The target is a Panacea domain-containing protein from Rheinheimera, possibly a single domain of it.

Target sequence: MYSETRAAQMAAFMLQLHGGRMPYLKLIKLMYLAERKAMALWGESITGDSFVAMTRGPVLSQTYDLIKTGSRYPVEKGWEYYVKDEANHEVSLARAVDDDDFADLSLAETDILENIFSEFGAKDQWQLVDYTHDGNCPEWRDPDGSSLPIRPQDIFIALTNDVNKAAKLTDRYRENLQLKEQKRKIL

Starting nanobody, numbered sequentially along the chain: DVQLVESGGGSVQAGGSLRLSCAASGRTSSIALMAWFRQAPGKEREFVVAIDRSDSFASYADSVKGRFTISVDNAKDTVYLQMNSLKPEDTAVYYCAANNFLVIILELYDYWGLGTQVTVSS

The predicted pose of the binder on its target:
């Protein structure tokens, strides 16, 4: 199940690492790559978001909607509590953050965010789009001006090159989403 | 094929240290992830730590974080596990495992070593 609070905390974590402000396209790519890394390592989602192929690469579907239109059903300390719109297609931290603001994320999850930022944080949004187009995310296909779903099995096939292993990972992925439980039970 | 050979196991007193090695041989260029698992008598095999060979990102089980450190020497296709502040609860056979992809799920590892015994006495 999608967690707006976990998505908001991931976004805030990435923003603080980059000095508090970045292009929203860069933010959503960093968050996609972090989710992709969690799927690669654990076969699990951090936020429970769905994945969508857009012209400018893959995105986290509900998180992208939060960026573009805001929260439809606001929650306490949700998206707008941590993230605000800026000029020039940017987003920023709406408030100063400290360790207490990331309580819904495990240390293993924040380690992934730091690792992703270490590898990709110096790239601009267009370099990140190119990265996702250049065969590094084979689950992405050009949607011809619309959007296409990216199923979890598409990601696991891209990661394993093995349909049978991908099927086992997909089953585990669905089971873990149904539990909507803390990743700590697995780690 | 890939073969994994562990070494460095032994007996120590609580609070002591050991360093395990796992040398990979064969078609090692396709290995993306190397990991350590352990199994105590009468218990299920459990995850200890894994390392992504490409960026050296390591993911630790909570029970060993801060005490154990994994490292990789890609030139020798060898991973090391430095185990400090050992406790009797760390007593187990330690297995090296490897995957051609990054998933640390036990059932999906392609390659396993035969294991090395670690015994921590109080």
């Amino acid at each position: 199940m999608y967690s707006e609070t976990r998505a908001a905390q991931m976004a805030a974590f990435m923003l603080q690492l980059h000095g508090g402000r970045m292009p929203y396209l860069k933010l959503i790519k960093l968050m996609y790559l972090a989710e992709r890394k969690a799927m690669a390592l654990w076969g699990e989602s951090i936020t429970g978001d769905s994945f969508v192929a857009m012209t400018r690469g893959p995105v986290l579907s509900q998180t992208y909607d939060l960026i573009k239109t805001g929260s439809r059903y606001p929650v306490e300390k949700g998206w707008e509590y941590y993230v605000k719109d800026e000029a020039n297609h940017e987003v920023s931290l709406a408030r100063a953050v400290d360790d207490d603001d990331f309580a819904d994320l495990s240390l293993a999850e924040t380690d992934i965010l730091e690792n992703i930022f270490s590898e990709f944080g110096a790239k601009d949004q267009w370099q990140l789009v190119d990265y996702t187009h250049d065969g590094n995310c084979p689950e992405w296909r050009d949607p011809d001006g619309s959007s296409l779903p990216i199923r979890p099995q598409d990601i696991f096939i891209a990661l394993t090159n093995d349909v049978n292993k991908a099927a086992k990972l997909t089953d585990r992925y669905r089971e873990n989403l149904q539990l909507k439980e803390q990743k700590r039970k697995i780690l | 094929d890939v073969q994994l050979v562990e070494s460095g196991g032994g007996s120590v007193q609580a609070g002591g240290s050991l360093r395990l090695s796992c040398a990979a041989s064969g078609r090692t260029s396709s290995i993306a992830l190397m990991a350590w698992f352990r199994q105590a008598p009468g218990k299920e095999r459990e995850f200890v730590v894994a390392i992504d060979r490409s960026d050296s990102f390591a993911s630790y089980a909570d029970s060993v974080k801060g005490r154990f450190t994994i490292s990789v020497d890609n030139a020798k296709d060898t991973v090391y596990l430095q185990m400090n502040s050992l406790k009797p609860e760390d007593t187990a056979v330690y297995y090296c495992a490897a995957n051609n992809f990054l998933v640390i799920i036990l059932e999906l590892y392609d390659y396993w070593g035969l294991g090395t015994q670690v015994t921590v006495s109080s």

All structures and mutation effects described here come from computational prediction, and none has been measured.

## Positions 57 and 102

True or false: F57W + L102E would boost the binder's predicted affinity? False; it goes down from that of the starting design, the current lead. The binder's Phe57, in CDR2, rests against target Leu41, Asp111, Ile112 and Asn115, while its Leu102, in CDR3, touches Ala40. The variant cannot be placed reliably, and either the larger ring or the new charge could be responsible.

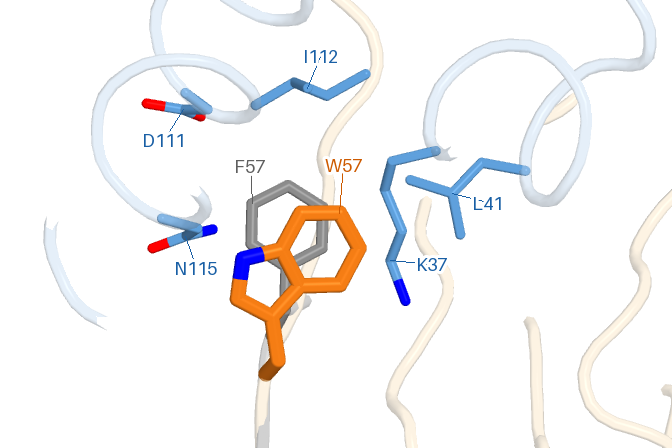
F57W beside target Leu41, Asp111, Ile112 and Asn115, with the old side chain gray, the new one orange and target residues blue. Dashes in these pictures mark polar contacts in a single prediction; the text counts only contacts that most of the models share.

## Tyrosine at 55

Is D55Y favourable or unfavourable for binding? Unfavourable, by prediction. The binder's Asp55 forms a salt bridge with target Lys37 and a hydrogen bond to Asn115, though it lies near the like-charged Glu119. Tyrosine leaves the binding geometry uncertain; losing the salt bridge probably costs more than easing the repulsion gains.

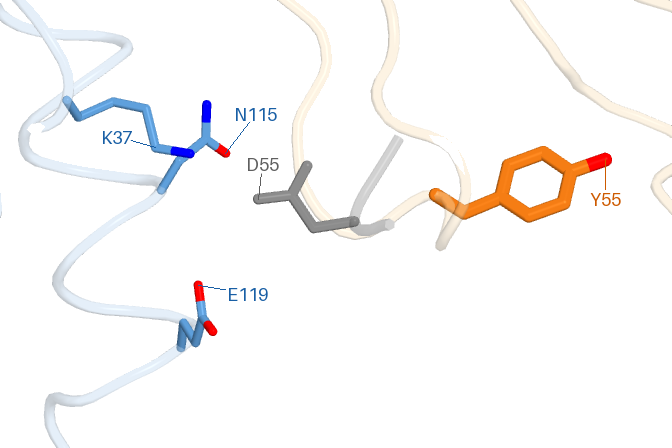
D55Y with target Lys37, Asn115 and Glu119.

## Arginine at 101

Does F101R improve the affinity for the target? No, predicted affinity drops. Phe101, in the binder's CDR3, lies against target Thr160 and Lys165. No dependable complex emerges with arginine, whose positive charge may be repelled by that lysine.

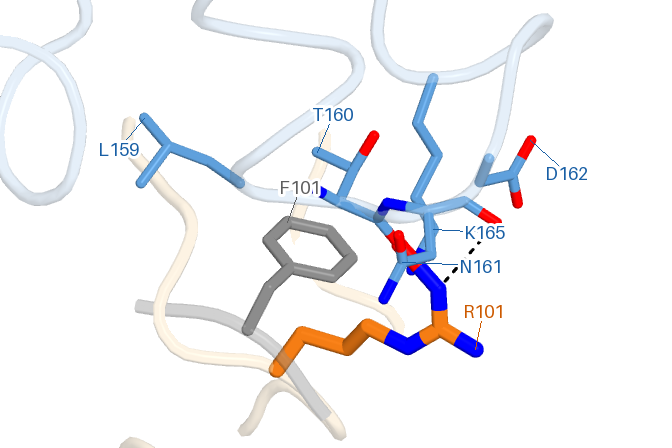
F101R near target Thr160 and Lys165.

## Positions 57 and 101

Does F57H + F101Q affect how the binder binds? It seems to: modelled binding weakens sharply, with no clear docking position. Two phenylalanines give way to more polar residues, plausibly reducing nonpolar contact around target Leu41 and Ile112 and at Thr160 and Lys165. Their separate effects cannot be told apart.

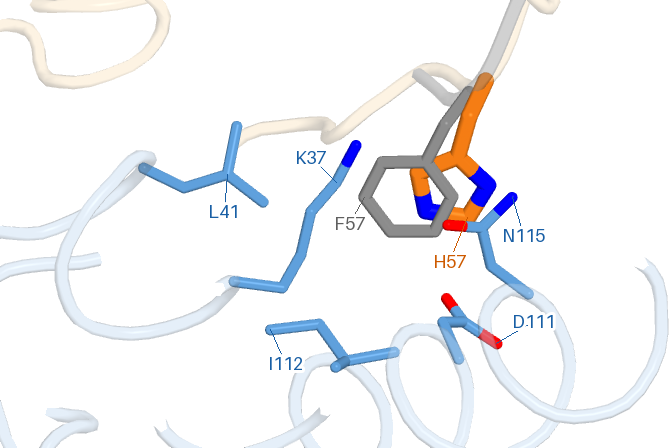
F57H, laid onto the earlier design's pose, with target Leu41, Asp111, Ile112 and Asn115.

## Leucine at 103

Is the V103L variant a better binder than the current lead? No, it is predicted to be poorer. The binder's Val103 makes a backbone-to-backbone hydrogen bond with target Ala40 and nestles against Ala40 and Leu169. The variant's placement is doubtful, perhaps because the longer leucine crowds this close approach.

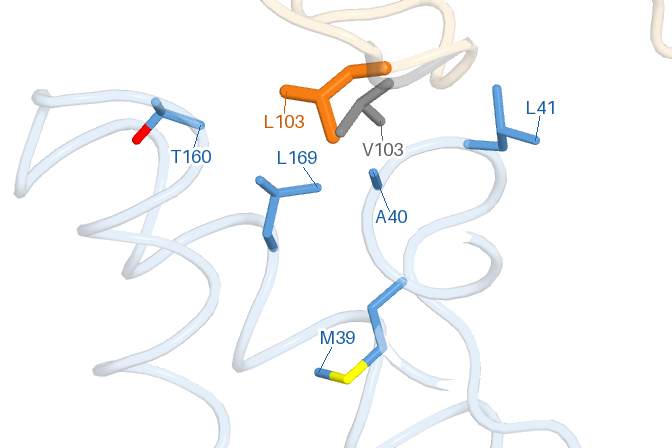
V103L among target Ala40, Leu41 and Leu169.

## Serine at 55

True or false: D55S would raise the computed affinity? False; it falls, and the complex is poorly defined. Serine is small and can hydrogen-bond, but cannot form a salt bridge with target Lys37. With tyrosine also scoring poorly, the lost charge looks more important than size.

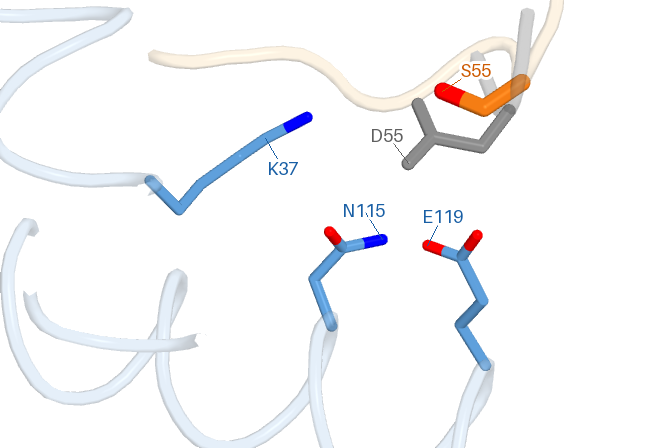
D55S with target Lys37, Asn115 and Glu119.

## Positions 104 and 109

Is I104Q + Y109I favourable or unfavourable? Favourable in the prediction, and this variant becomes the current lead. Like the isoleucine before it, the binder's Gln104 bonds backbone to backbone with target Leu41 and leans on Leu41 and Trp42. Binder position 109 makes no consistent target contact before or after, and Val103 stops resting against Ala40. These contacts do not explain the gain, and neither mutation can be credited alone.

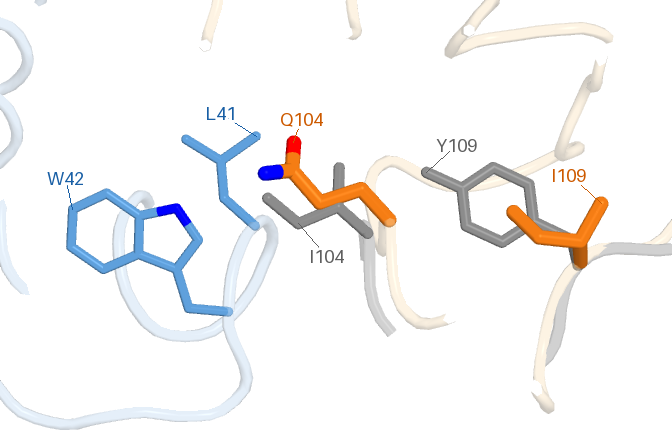
I104Q + Y109I, shown with target Leu41 and Trp42.

## Glutamate at 102

Does L102E by itself improve affinity? No, predicted affinity is steady, so the current lead keeps Leu102. Where leucine touches only target Ala40, glutamate also reaches Leu41 and forms a salt bridge with Lys37. The binder's Gln104 gains a hydrogen bond to Trp42, while its Val103 loses touch with Leu169. That loss, plus the cost of stripping water from a charge, may offset the new bonds.

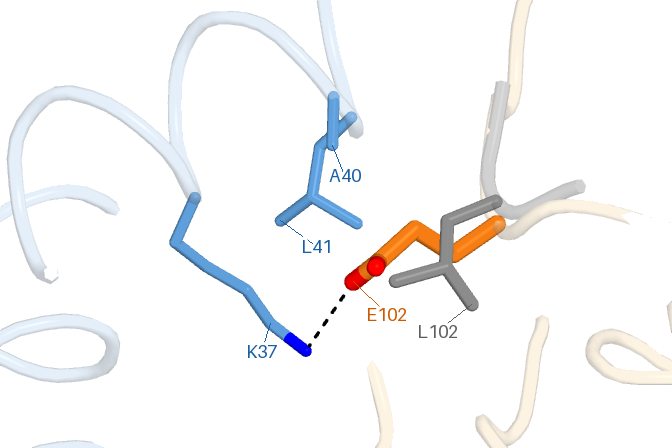
L102E with target Lys37, Ala40 and Leu41.

## Tryptophan at 52

Does D52W affect binding? It seems to: predicted binding weakens greatly. Asp52, in the binder's CDR2, shares target Lys37 with Asp55 through a salt bridge of its own. Tryptophan removes that charge and adds considerable bulk, either of which could explain why no credible complex is found.

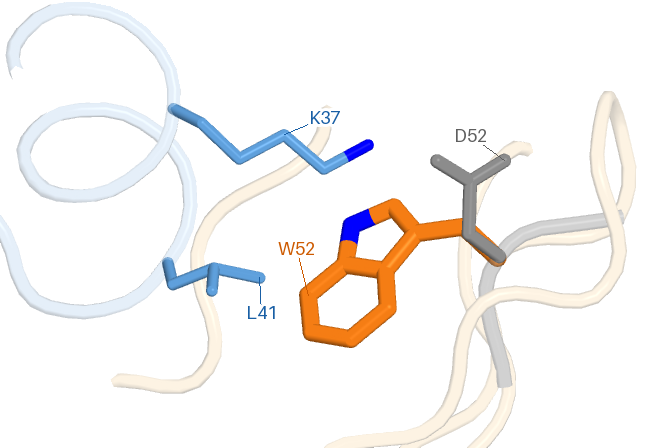
D52W near target Lys37 and Leu41.

## Tyrosine at 57

Is the F57Y variant a better binder than the current lead? No, it is expected to be much poorer, and its position on the target is unresolved. The binder's Phe57 now sits among target Lys37, Leu41, Asp111, Ile112 and Asn115. Tyrosine adds only a hydroxyl, suggesting a snug site with little tolerance for extra size or polarity, consistent with the earlier tryptophan and histidine variants.

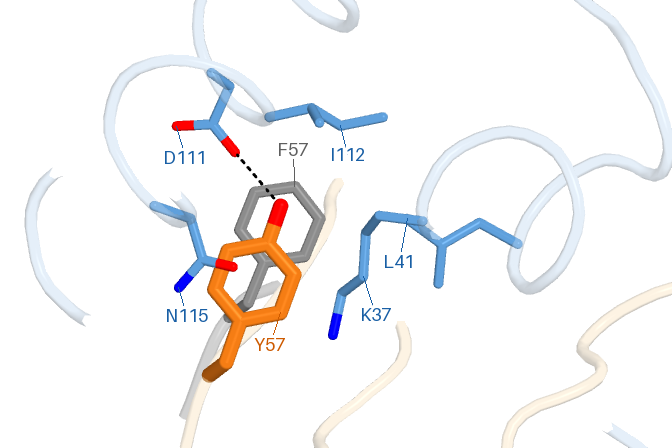
F57Y among target Lys37, Leu41, Asp111, Ile112 and Asn115.

## Positions 104 and 105

True or false: Q104H + I105V would boost affinity? False; predicted affinity goes down, without a trustworthy structure. In the current lead, Gln104 meets target Leu41 and Trp42, and Ile105 lies along Arg172. The rigid histidine may fit less well, or the shorter valine may lose reach; the pair cannot tell us which.

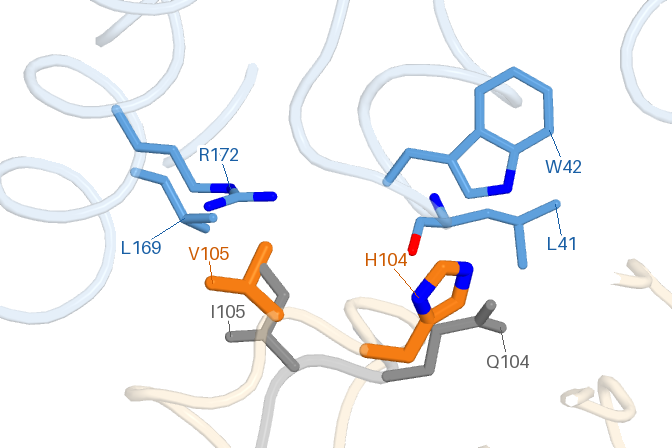
Q104H + I105V with target Leu41, Trp42, Leu169 and Arg172.

## Threonine at 103

Is V103T favourable or unfavourable for binding? Favourable, as modelled, and it joins the current lead. Valine offers a backbone bond to target Ala40 and contact with Leu169, whereas threonine hydrogen-bonds to the backbone of both Ala40 and Leu41. The binder's Phe101 now touches Leu169. Unlike leucine, threonine keeps valine's compact branched shape, and its hydroxyl probably suits the nearby target backbone.

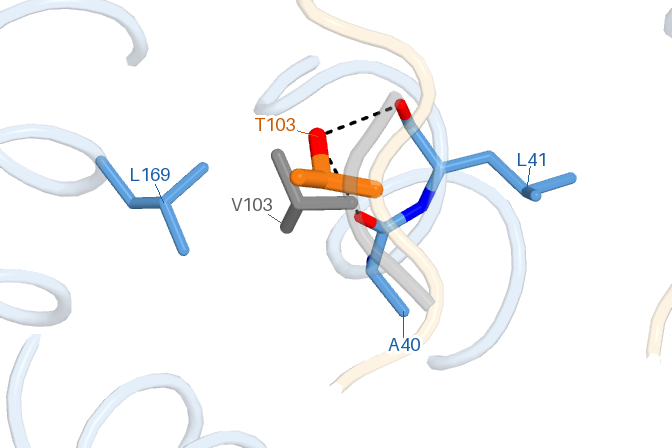
V103T with target Ala40, Leu41 and Leu169.

## Serine at 105

Does I105S improve affinity? No, computed affinity drops steeply and the docking becomes unreliable. The binder's Ile105 now rests against target Trp42 and Arg172. Small, polar serine would cover little of the tryptophan ring or the arginine's carbon chain, so lost nonpolar contact is the likely cause.

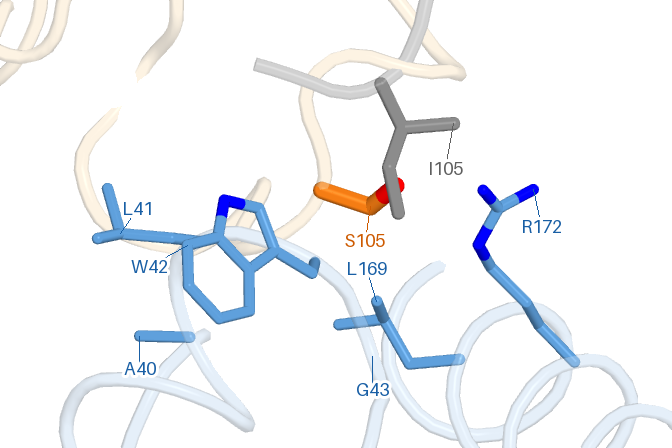
I105S, laid onto the earlier design's pose, near target Trp42 and Arg172.

## Aspartate at 101

Does F101D affect binding? It seems to: predicted binding improves, and the mutation is carried forward. Aspartate gives up phenylalanine's contact with target Leu169, but still touches Thr160 and Lys165 and adds a salt bridge to that lysine. Charge pairing probably helps, which fits the weaker variants carrying arginine or glutamine here.

Neighbouring binder residues adjust too. Leu108 gains a backbone hydrogen bond to target Lys165, Thr103 bonds backbone to backbone with Ala40 but loses its bond to Leu41, and Gln104 shifts its contact from Trp42 to Leu41.

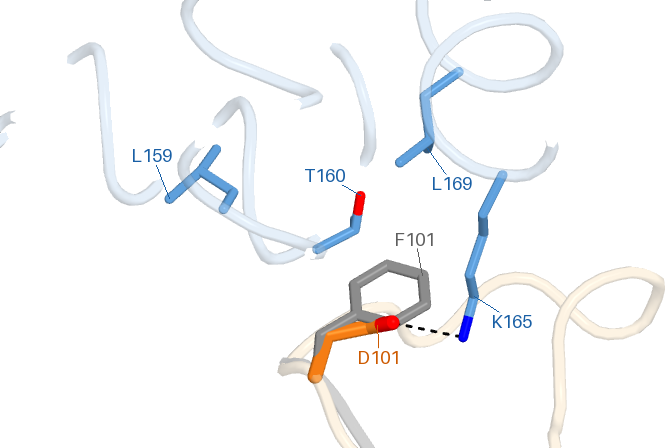
F101D with target Thr160, Lys165 and Leu169.

## Position 102 revisited

Does L102E make a better binder now that the current lead carries Thr103 and Asp101? No, the prediction is for a far poorer one, with no settled binding mode. The binder's Leu102 still touches target Ala40, yet replacing it looked neutral earlier. A glutamate directly beside Asp101 may unsettle the loop through repulsion, a reminder that a mutation's effect depends on its neighbours.

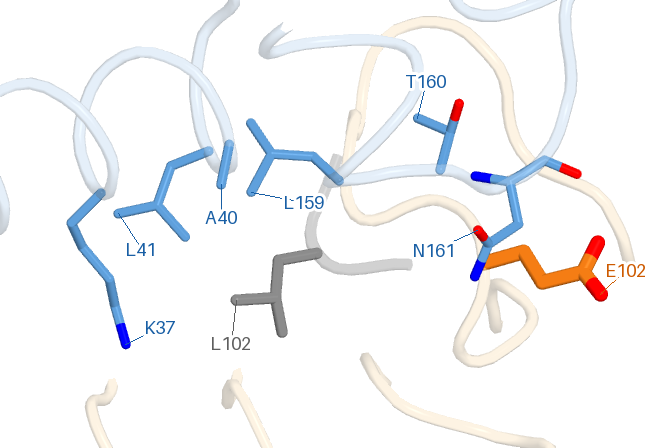
L102E, laid onto the earlier design's pose, with target Lys37, Ala40 and Leu41.

## Serine at 108

True or false: L108S would boost affinity? False; modelled affinity falls a long way. Besides its backbone bond to target Lys165, the binder's Leu108 presses against Lys165, Lys168 and Leu169. The variant has no convincing placement, probably because serine cannot cover the leucine and the long carbon chains of the lysines.

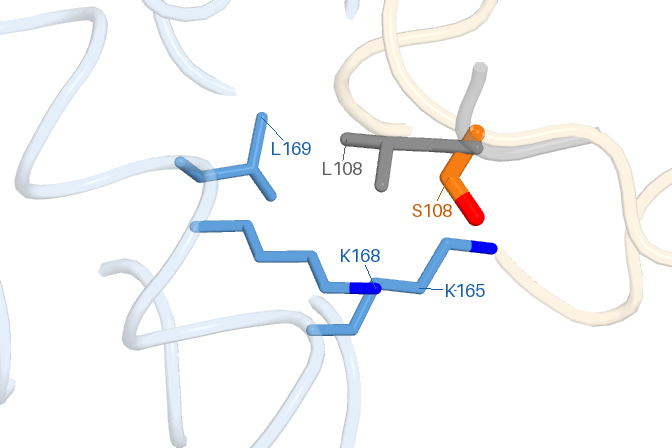
L108S, laid onto the earlier design's pose, with target Lys165, Lys168 and Leu169.

## Positions 102 and 108

Is L102V + L108F favourable or unfavourable? Unfavourable, by prediction. The binder's Phe108 retains leucine's contacts, but Val102 only grazes target Ala40 and Leu159. Gln104 gains a backbone bond to Ala40, while in CDR2, Asp55 loses its bond to Asn115 and Phe57 loses Asp111 and Ile112. The pair may shift the binder enough to loosen CDR2, though neither mutation is isolated.

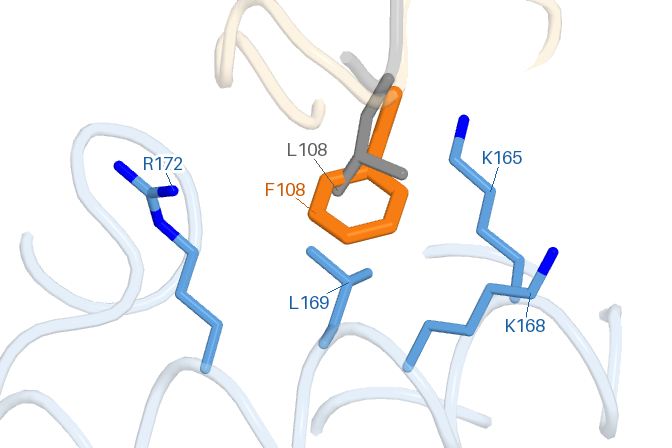
L108F with target Lys165, Lys168, Leu169 and Arg172.

## Tryptophan at 99

Does N99W improve affinity? No, predicted affinity drops heavily and no reliable complex is obtained. Asn99, in the binder's CDR3, only brushes target Lys165, so lost contact explains little. The bulky ring may instead disturb the loop's shape.

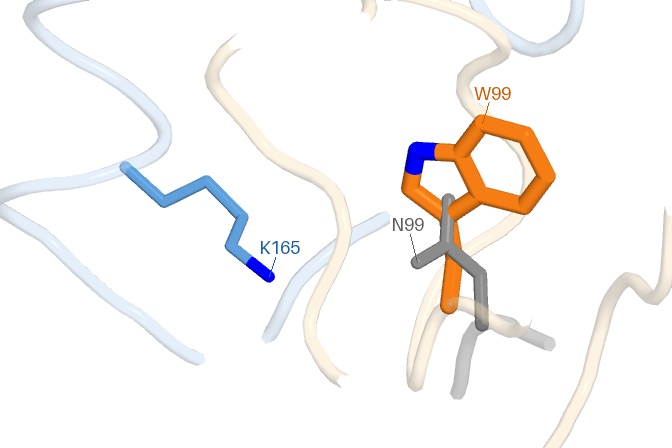
N99W near target Lys165.

## What this target wants

The best design overall carries F101D + V103T + I104Q + Y109I. It is predicted to bind far better than the starting nanobody, with a moderately confident interface.

Final sequence: DVQLVESGGGSVQAGGSLRLSCAASGRTSSIALMAWFRQAPGKEREFVVAIDRSDSFASYADSVKGRFTISVDNAKDTVYLQMNSLKPEDTAVYYCAANNDLTQILELIDYWGLGTQVTVSS

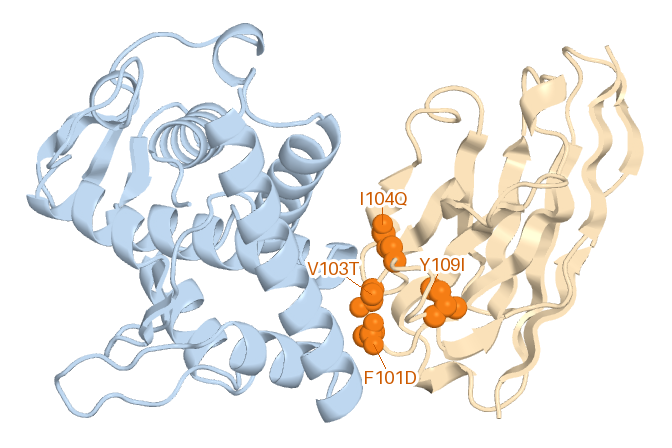
The final complex, with the target pale blue, the binder pale orange and side chains that differ from the start as orange spheres.

The predictions favour acidic binder residues facing two target lysines: Asp52 and Asp55 at Lys37, and Asp101 and Asp110 at Lys165, although Asp110 was never varied. They favour phenylalanine at binder position 57, against target Asp111, Ile112 and Asn115, and substantial aliphatic side chains in CDR3: Leu102 at Ala40, Ile105 at Trp42 and Arg172, and Leu108 at Lys168 and Leu169. Compact Thr103 and its neighbour Gln104 hold the target backbone at Ala40 and Leu41, though Gln104's benefit is known only together with Ile109.

The same predictions argue against removing the CDR2 acids, adding even a hydroxyl at binder position 57, placing a positive charge at 101 or putting glutamate at 102 beside Asp101. They also disfavour extra bulk at 99 or 103, and shrinking 105 or 108 to serine.